Nanobody designs against carnitine operon protein CaiE

The starting design is a 113-residue nanobody that lies against CaiE from Peptoniphilus ivorii, using a face of its framework as well as its CDR loops. All structures and binding effects here are predicted by computation, and none is an experimental result.

Target sequence: MKQYSESITIKGDAKIDESAVLDEHVTIDATEGAVFIEGGAHIEKGTEILGAAGATTKIGAYAHIGEHARIRGSQIGAYATVKDEVMTGHEVYVGDYSIVEAKTVLNDTAKVPSRAVASGSPFSIVRGLTQEELDEADGRRC

Starting nanobody: QVQLVESGGGLVQPGRSLRLSCAASGYTISDDDMAWYRQAPGKQRELVASIDDGGNIYYADSVKGRFTISRDNGKNTVYLQMNSLKPEDTAVYYCNVPQGDYWGQGTQVTVSS

The predicted pose of the binder on its target:
């Protein structure tokens, strides 16, 4: 299998860097708005990356998006980790390096500052990343 | 042109206080999220405090109870009141607007006897 499984759905004119890794059953849908997936990003099984009118959907370089997440009309920073089953509203911003814990719901216009850990529904910032976590994220290559 | 300018740093003795300011120009930060970070020599930049558009506040454990983040939207300015300063607070302090990823140039805080 090259870069994309036959189970992957890509609609519209999404801009996907060739080094991004898309796992099976991922949906990328740019029909309603721009979608950018930057180099080294990894999108895990069953996740939906959806464009929205009036917004840019972007997955930053080396960001890791867990399984069955739904990201729409929102921007995920470089080296960020969005864990399984996270859902965004529209116009959400997740800063570089940040971690969004599994099943977190990021309501419309939520902003997670860089280097922060967010969790819950409703979400809160529960801590900053440790130096070890920051170094580990910087080490993402392939 | 968006600019964030930090001020209020300096050299102080342990136990003293400083108040940092972050003034924005070319951008109205009213009701936006704001954060303070710091970077000690040899370490990566780390989150110190944040305040969101609803007024919810986060503090790192190392500063909780000693530092207070606040803002004055009328002055387009965010503050970090730093009390009971310790040598381990020595760092360059940066303010940040998460959306748009705007950073200031930083202000040095040195806590030493």
């Amino acid at each position: 299998m090259k870069q994309y499984s036959e189970s992957i759905t890509i609609k519209g004119d999404a801009k996907i860097d060739e080094s991004a890794v898309l796992d099976e059953h991922v949906t990328i849908d740019a029909t309603e708005g721009a979608v950018f997936i930057e180099g080294g990003a990894h999108i895990e099984k069953g996740t939906e990356i959806l464009g929205a009118a009036g917004a840019t959907t972007k997955i930053g370089a080396y960001a890791h998006i867990g399984e069955h997440a739904r990201i729409r009309g929102s921007q995920i920073g470089a080296y960020a980790t969005v864990k399984d089953e996270v859902m965004t509203g529209h116009e959400v911003y997740v800063g570089d390096y940040s971690i969004v814990e599994a099943k977190t719901v990021l309501n419309d216009t939520a902003k997670v500052p860089s280097r922060a850990v967010a969790s819950g529904s409703p979400f809160s910032i529960v801590r900053g990343l440790t130096q070890e976590e920051l170094d580990e994220a910087d080490g993402r290559r392939c | 042109q968006v600019q964030l300018v930090e001020s209020g740093g300096g050299l102080v003795q342990p136990g003293r206080s400083l108040r940092l300011s972050c003034a924005a120009s070319g951008y109205t930060i009213s009701d936006d999220d704001m954060a303070w970070y710091r970077q000690a020599p040899g370490k990566q930049r780390e989150l110190v405090a944040s305040i969101d558009d609803g007024g919810n506040i986060y503090y790192a454990d190392s500063v909780k109870g000693r530092f207070t983040i606040s803002r004055d939207n009328g002055k387009n300015t965010v503050y970090l009141q730093m009390n009971s300063l310790k040598p381990e607070d020595t760092a360059v302090y940066y303010c940040n607007v998460p959306q748009g990823d705007y950073w200031g140039q930083g202000t040095q805080v040195t806590v030493s006897s």

Numbering runs sequentially along each chain and follows no antibody scheme. In the binder's framework, Y37, R45 and L47 meet target S114, R115 and A116, while K43 and Q44 reach the target helix spanning Q131 to D138. Binder Y58 in CDR2 lies along the target strand from I125 to G128. In CDR1, D32 forms a salt bridge with target K111, which binder D33 and Q99 also touch. In CDR3, P98 meets target Y93 and P113, and binder D101 sits near the like-charged target D96.

Each design is made from, and compared with, the best one so far, called the reference. The starting design is the first reference.

Design 1. With D53M in CDR2 and P98S in CDR3, the modelled interface deteriorates sharply. In the reference, binder D53 only grazes target K111, whereas P98 rests against target P113 and makes a backbone hydrogen bond to target Y93. The variant cannot be placed reliably, so its contacts are unknown, and the effects of the two swaps cannot be separated. Both are dropped.

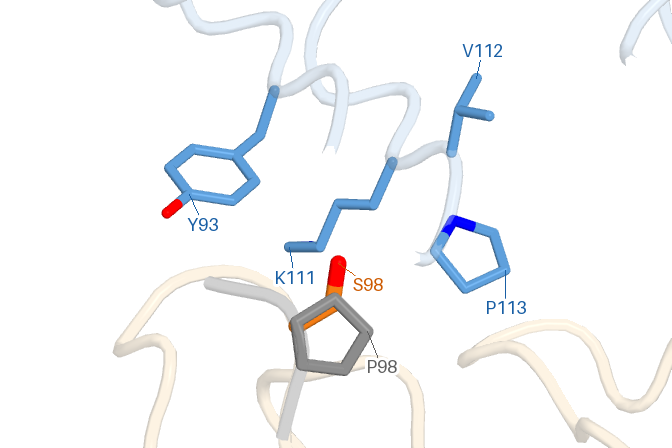
P98S near target Y93, K111 and P113, with the variant laid onto the reference pose, the old side chain in gray, the new one in orange and target residues in blue. Dashes in these pictures mark polar contacts in a single prediction; some don't hold up in repeat predictions, and the text doesn't count them.

Design 2. P98L is made alone, and the modelled interface deteriorates greatly. No dependable pose remains to show what becomes of the contacts with target Y93 and P113. Leucine is also nonpolar, but it lacks the ring that restrains proline's backbone, which may help to shape CDR3. The reference keeps P98.

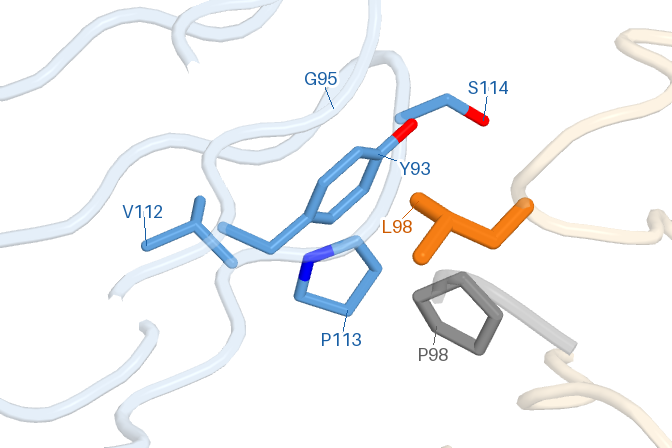
P98L beside target Y93, V112, P113 and S114.

Design 3. The swap is P98W, and the deterioration of the modelled interface is severe. Once tryptophan replaces the proline next to target P113, the binder's placement becomes uncertain. Taken with the serine and leucine variants, this suggests that the site suits a residue that is both compact and rigid. The swap is discarded.

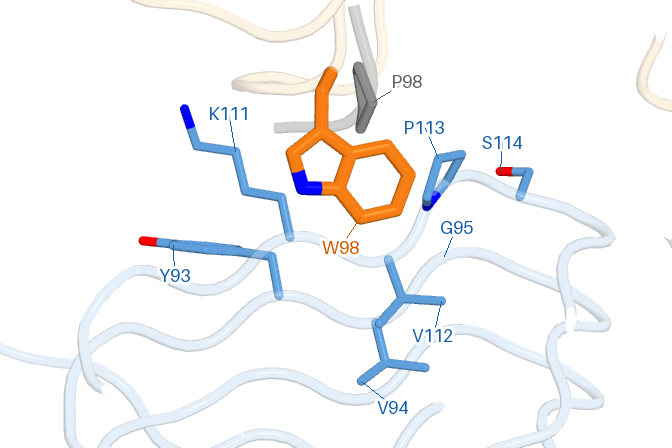
P98W with target Y93, K111, P113 and S114.

Design 4. After Q99I in CDR3, the modelled interface deteriorates steeply. Binder Q99 lies against target K111, but the isoleucine variant has no trustworthy pose to compare. A side chain that branches close to the backbone may fit this loop poorly. The reference is unchanged.

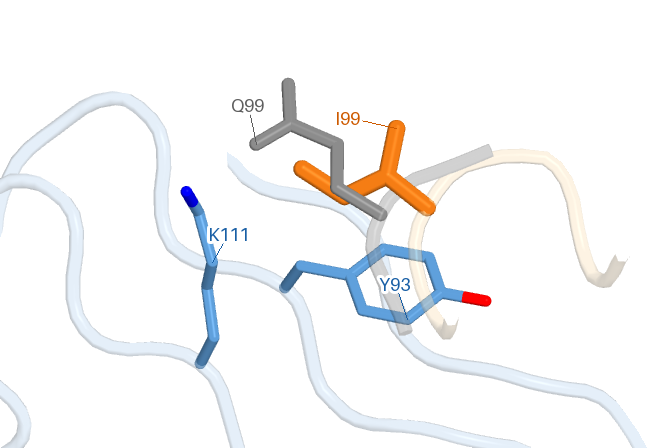
Q99I next to target Y93 and K111.

Design 5. Q99F puts an aromatic ring at the same position, and the modelled interface improves. Phenylalanine keeps glutamine's contact with target K111 and adds one with target Y93. A flat ring can lie against both a tyrosine and the carbon chain of a lysine, so shape and reach probably matter more than hydrophobicity, which isoleucine also offers. This design becomes the reference.

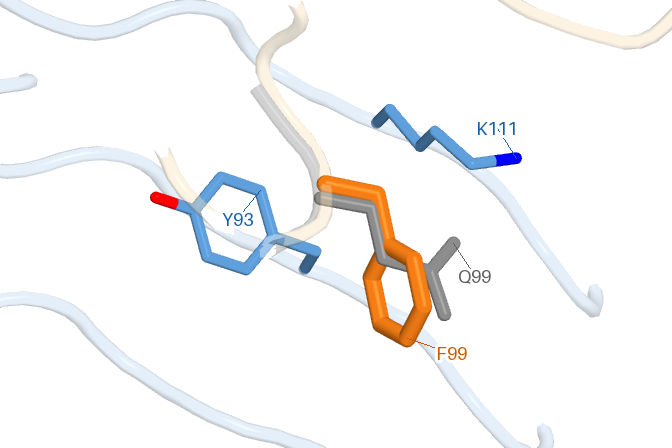
Q99F next to target Y93 and K111.

Design 6. With A35I in CDR1, the modelled interface deteriorates badly. Binder A35 has no lasting contact with the target, and the variant's position is unresolved, so contacts do not explain the result. The larger side chain might crowd its neighbours. A35 stays.

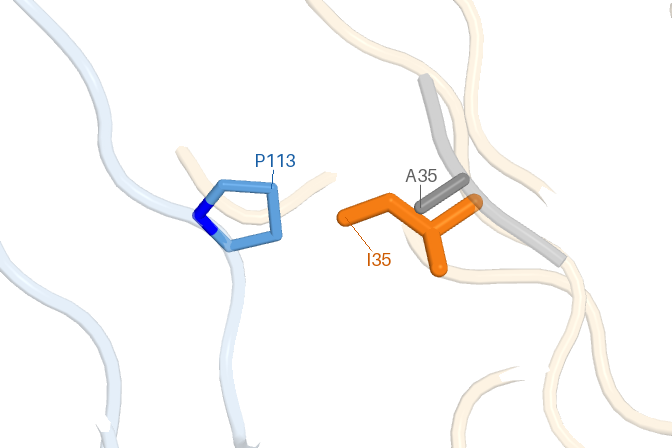
A35I shown with target P113.

Design 7. D33Y changes CDR1, and the modelled interface improves. Aspartate touches only target K111, while tyrosine rests against both K111 and P113. Binder P98 also gains a contact with target K111. The ring appears to cover the nonpolar surfaces of the lysine and proline well enough to outweigh the loss of a negative charge near the lysine. D33Y joins Q99F in the reference.

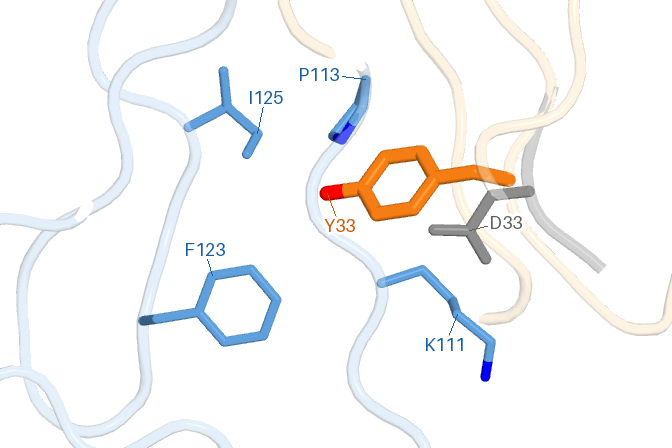
D33Y with target K111, P113, F123 and I125.

Design 8. Y58V shortens a CDR2 side chain, and the modelled interface deteriorates. Tyrosine lies across target I125 and R127 and hydrogen-bonds to the backbone of target G128. Valine retains only the I125 contact, and binder L47 loses touch with target A116 as well. Valine seems too short to span the strand, and its side chain cannot make the hydrogen bond. Y58 is retained.

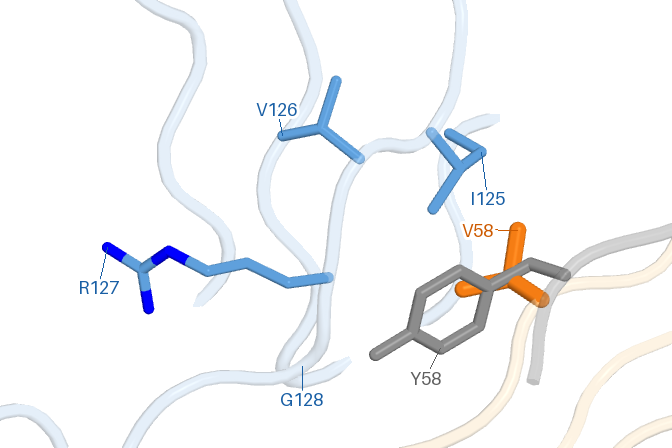
Y58V along target I125, V126, R127 and G128.

Design 9. F99R and G100S are made together in CDR3, and the modelled interface deteriorates sharply. Arginine still reaches target Y93, but it puts a positive charge beside target K111, where phenylalanine offered a neutral ring. Binder G100 brushes target Y93, whereas S100 holds no steady contact. Charge repulsion is a plausible cause, though losing glycine's flexibility could contribute. Neither swap is kept.

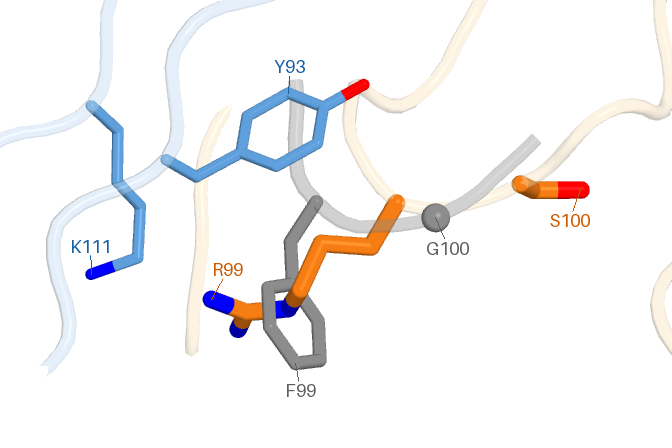
F99R and G100S near target Y93 and K111.

Design 10. Pairing S50K in CDR2 with F99L brings a large deterioration in the modelled interface. In the reference, binder S50 just reaches target P113, and F99 lies against target Y93 and K111. The variant has no reliable placement. Lysine may be too bulky at position 50, leucine may be a poor substitute for the ring, or both. The reference stands.

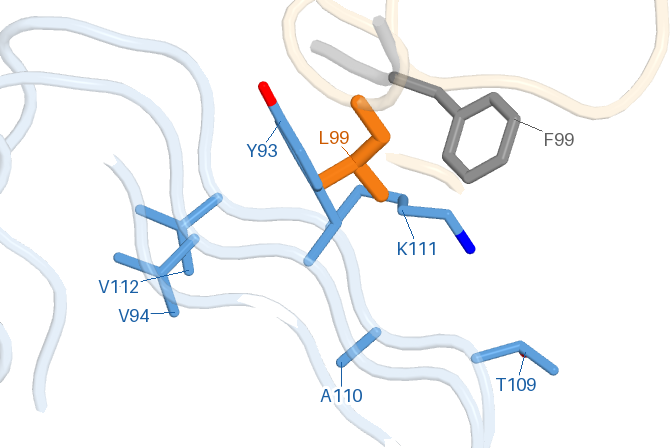
F99L, with the variant laid onto the reference pose, near target Y93, T109 and K111.

Design 11. Y33F and S50A each remove a hydroxyl group, and the modelled interface deteriorates greatly. Binder F33 keeps tyrosine's contacts with target K111 and P113, and A50 grazes P113 as serine does, but binder P98 loses its contact with K111. So small a difference hardly explains so large an effect. Either hydroxyl may matter, and both stay in the reference.

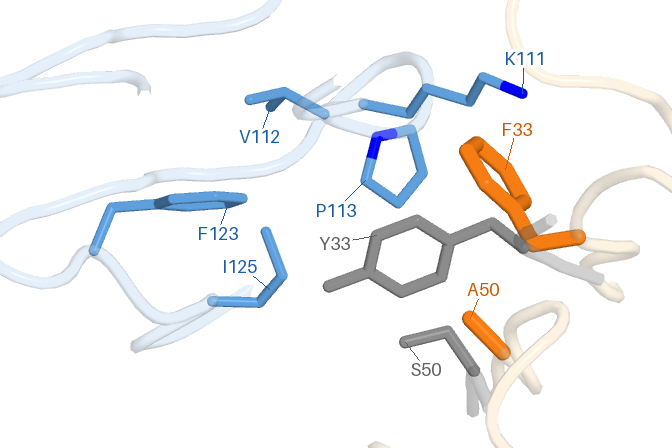
Y33F and S50A with target K111, P113, F123 and I125.

Design 12. Under Y58E, the modelled interface deteriorates severely. Glutamate could in principle pair with target R127, but no credible pose emerges. Its charge apparently cannot make up for the tyrosine ring's contacts with target I125 and R127. The swap is dropped.

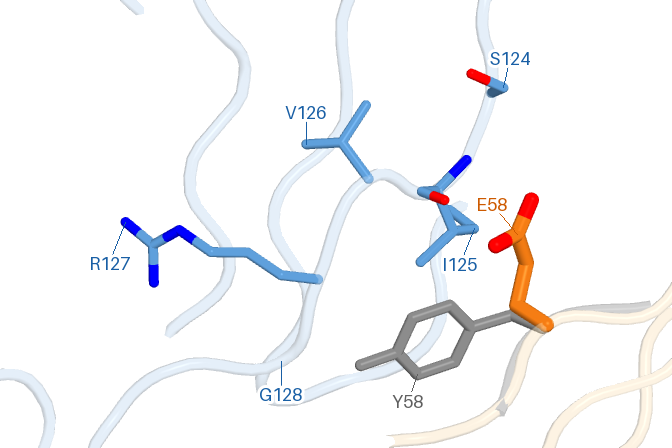
Y58E, with the variant laid onto the reference pose, beside target I125, R127 and G128.

Design 13. The swap is Y58T, and the modelled interface deteriorates by a wide margin. The pose is too uncertain for contacts to be read. Threonine has a hydroxyl, but probably on too short a side chain to reach target G128 as tyrosine does. The reference keeps Y58.

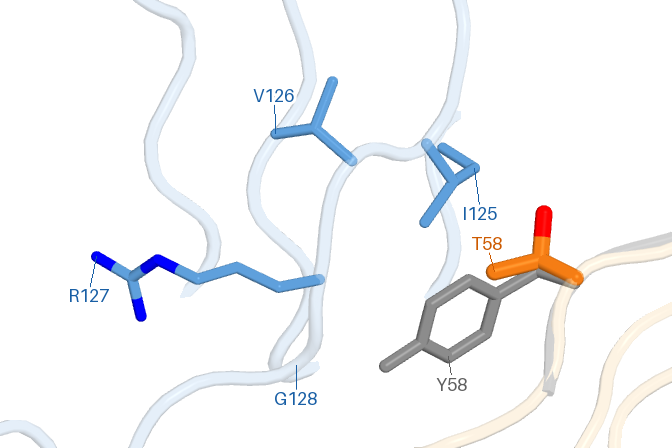
Y58T, with the variant superposed on the reference, along target I125 to G128.

Design 14. With Y58R, the modelled interface deteriorates steeply. Tyrosine's hold on the strand gives way to an unresolved placement. Arginine has length, but it is flexible and would bring a positive charge near target R127. Together with valine, glutamate and threonine, it points to a preference for tyrosine's rigid ring and distant hydroxyl. The swap is not carried forward.

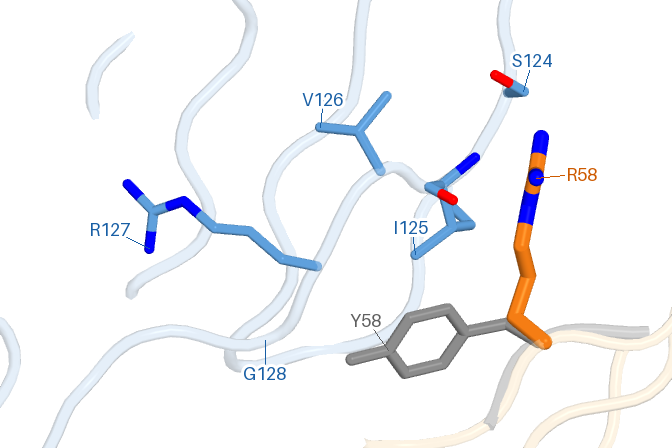
Y58R, with the variant laid onto the reference pose, along target S124 to G128.

Design 15. I29F in CDR1 is combined with G100N in CDR3, and the modelled interface improves. Binder position 29 has no lasting target contact before or after, and position 100 only brushes target Y93 in either form. The changes lie elsewhere: binder Y33 gains a contact with target Y93, and binder F99 gains one with target Q75. Binder R45 also comes close to the like charge of target R115, which is unlikely to help. The benefit may come from a shift in how the loops sit, but it cannot be assigned to either swap alone. Both are kept.

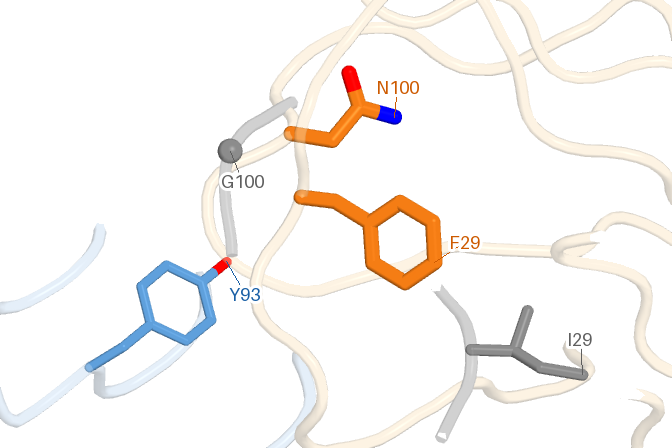
G100N and I29F shown with target Y93.

Design 15 is the best overall. It carries I29F, D33Y, Q99F and G100N, and its modelled interface is confidently predicted and greatly improved over the start.

Final nanobody: QVQLVESGGGLVQPGRSLRLSCAASGYTFSDDYMAWYRQAPGKQRELVASIDDGGNIYYADSVKGRFTISRDNGKNTVYLQMNSLKPEDTAVYYCNVPFNDYWGQGTQVTVSS

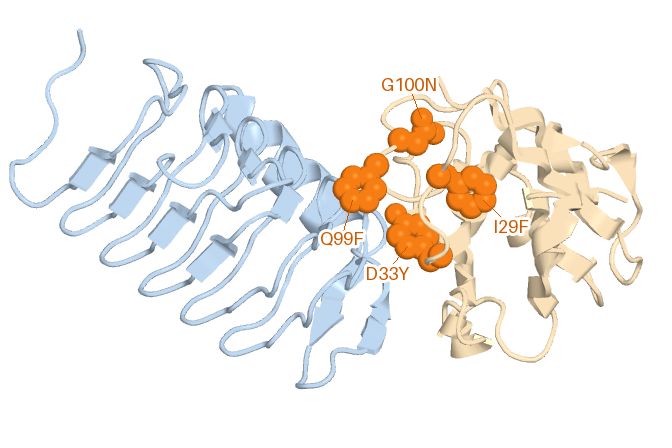
The whole final complex, with the target in pale blue, the binder in pale orange and the side chains that differ from the start as orange spheres.

The predictions favor aromatic side chains around the target patch formed by Y93, K111 and P113. Tyrosine at binder position 33 and phenylalanine at 99 each improve the modelled interface as single swaps, while binder D32 supplies the salt bridge to K111. The predictions also favor proline at binder position 98, the small alanine at 35, and tyrosine at 58 to span the target strand from I125 to G128. Binder F29 and N100 are supported only as a pair. Framework residues Y37 and K43 to L47 contact target S114 to A116 and the helix, but no design tests alternatives there.

On the same predictions, the swaps to avoid are those that add bulk at binder position 35 or 98, put a short or charged side chain at 58, or put isoleucine at 99. Arginine or leucine at 99, lysine at 50, and removal of the hydroxyls at 33 and 50 also look unfavorable, although each appears only in a double swap.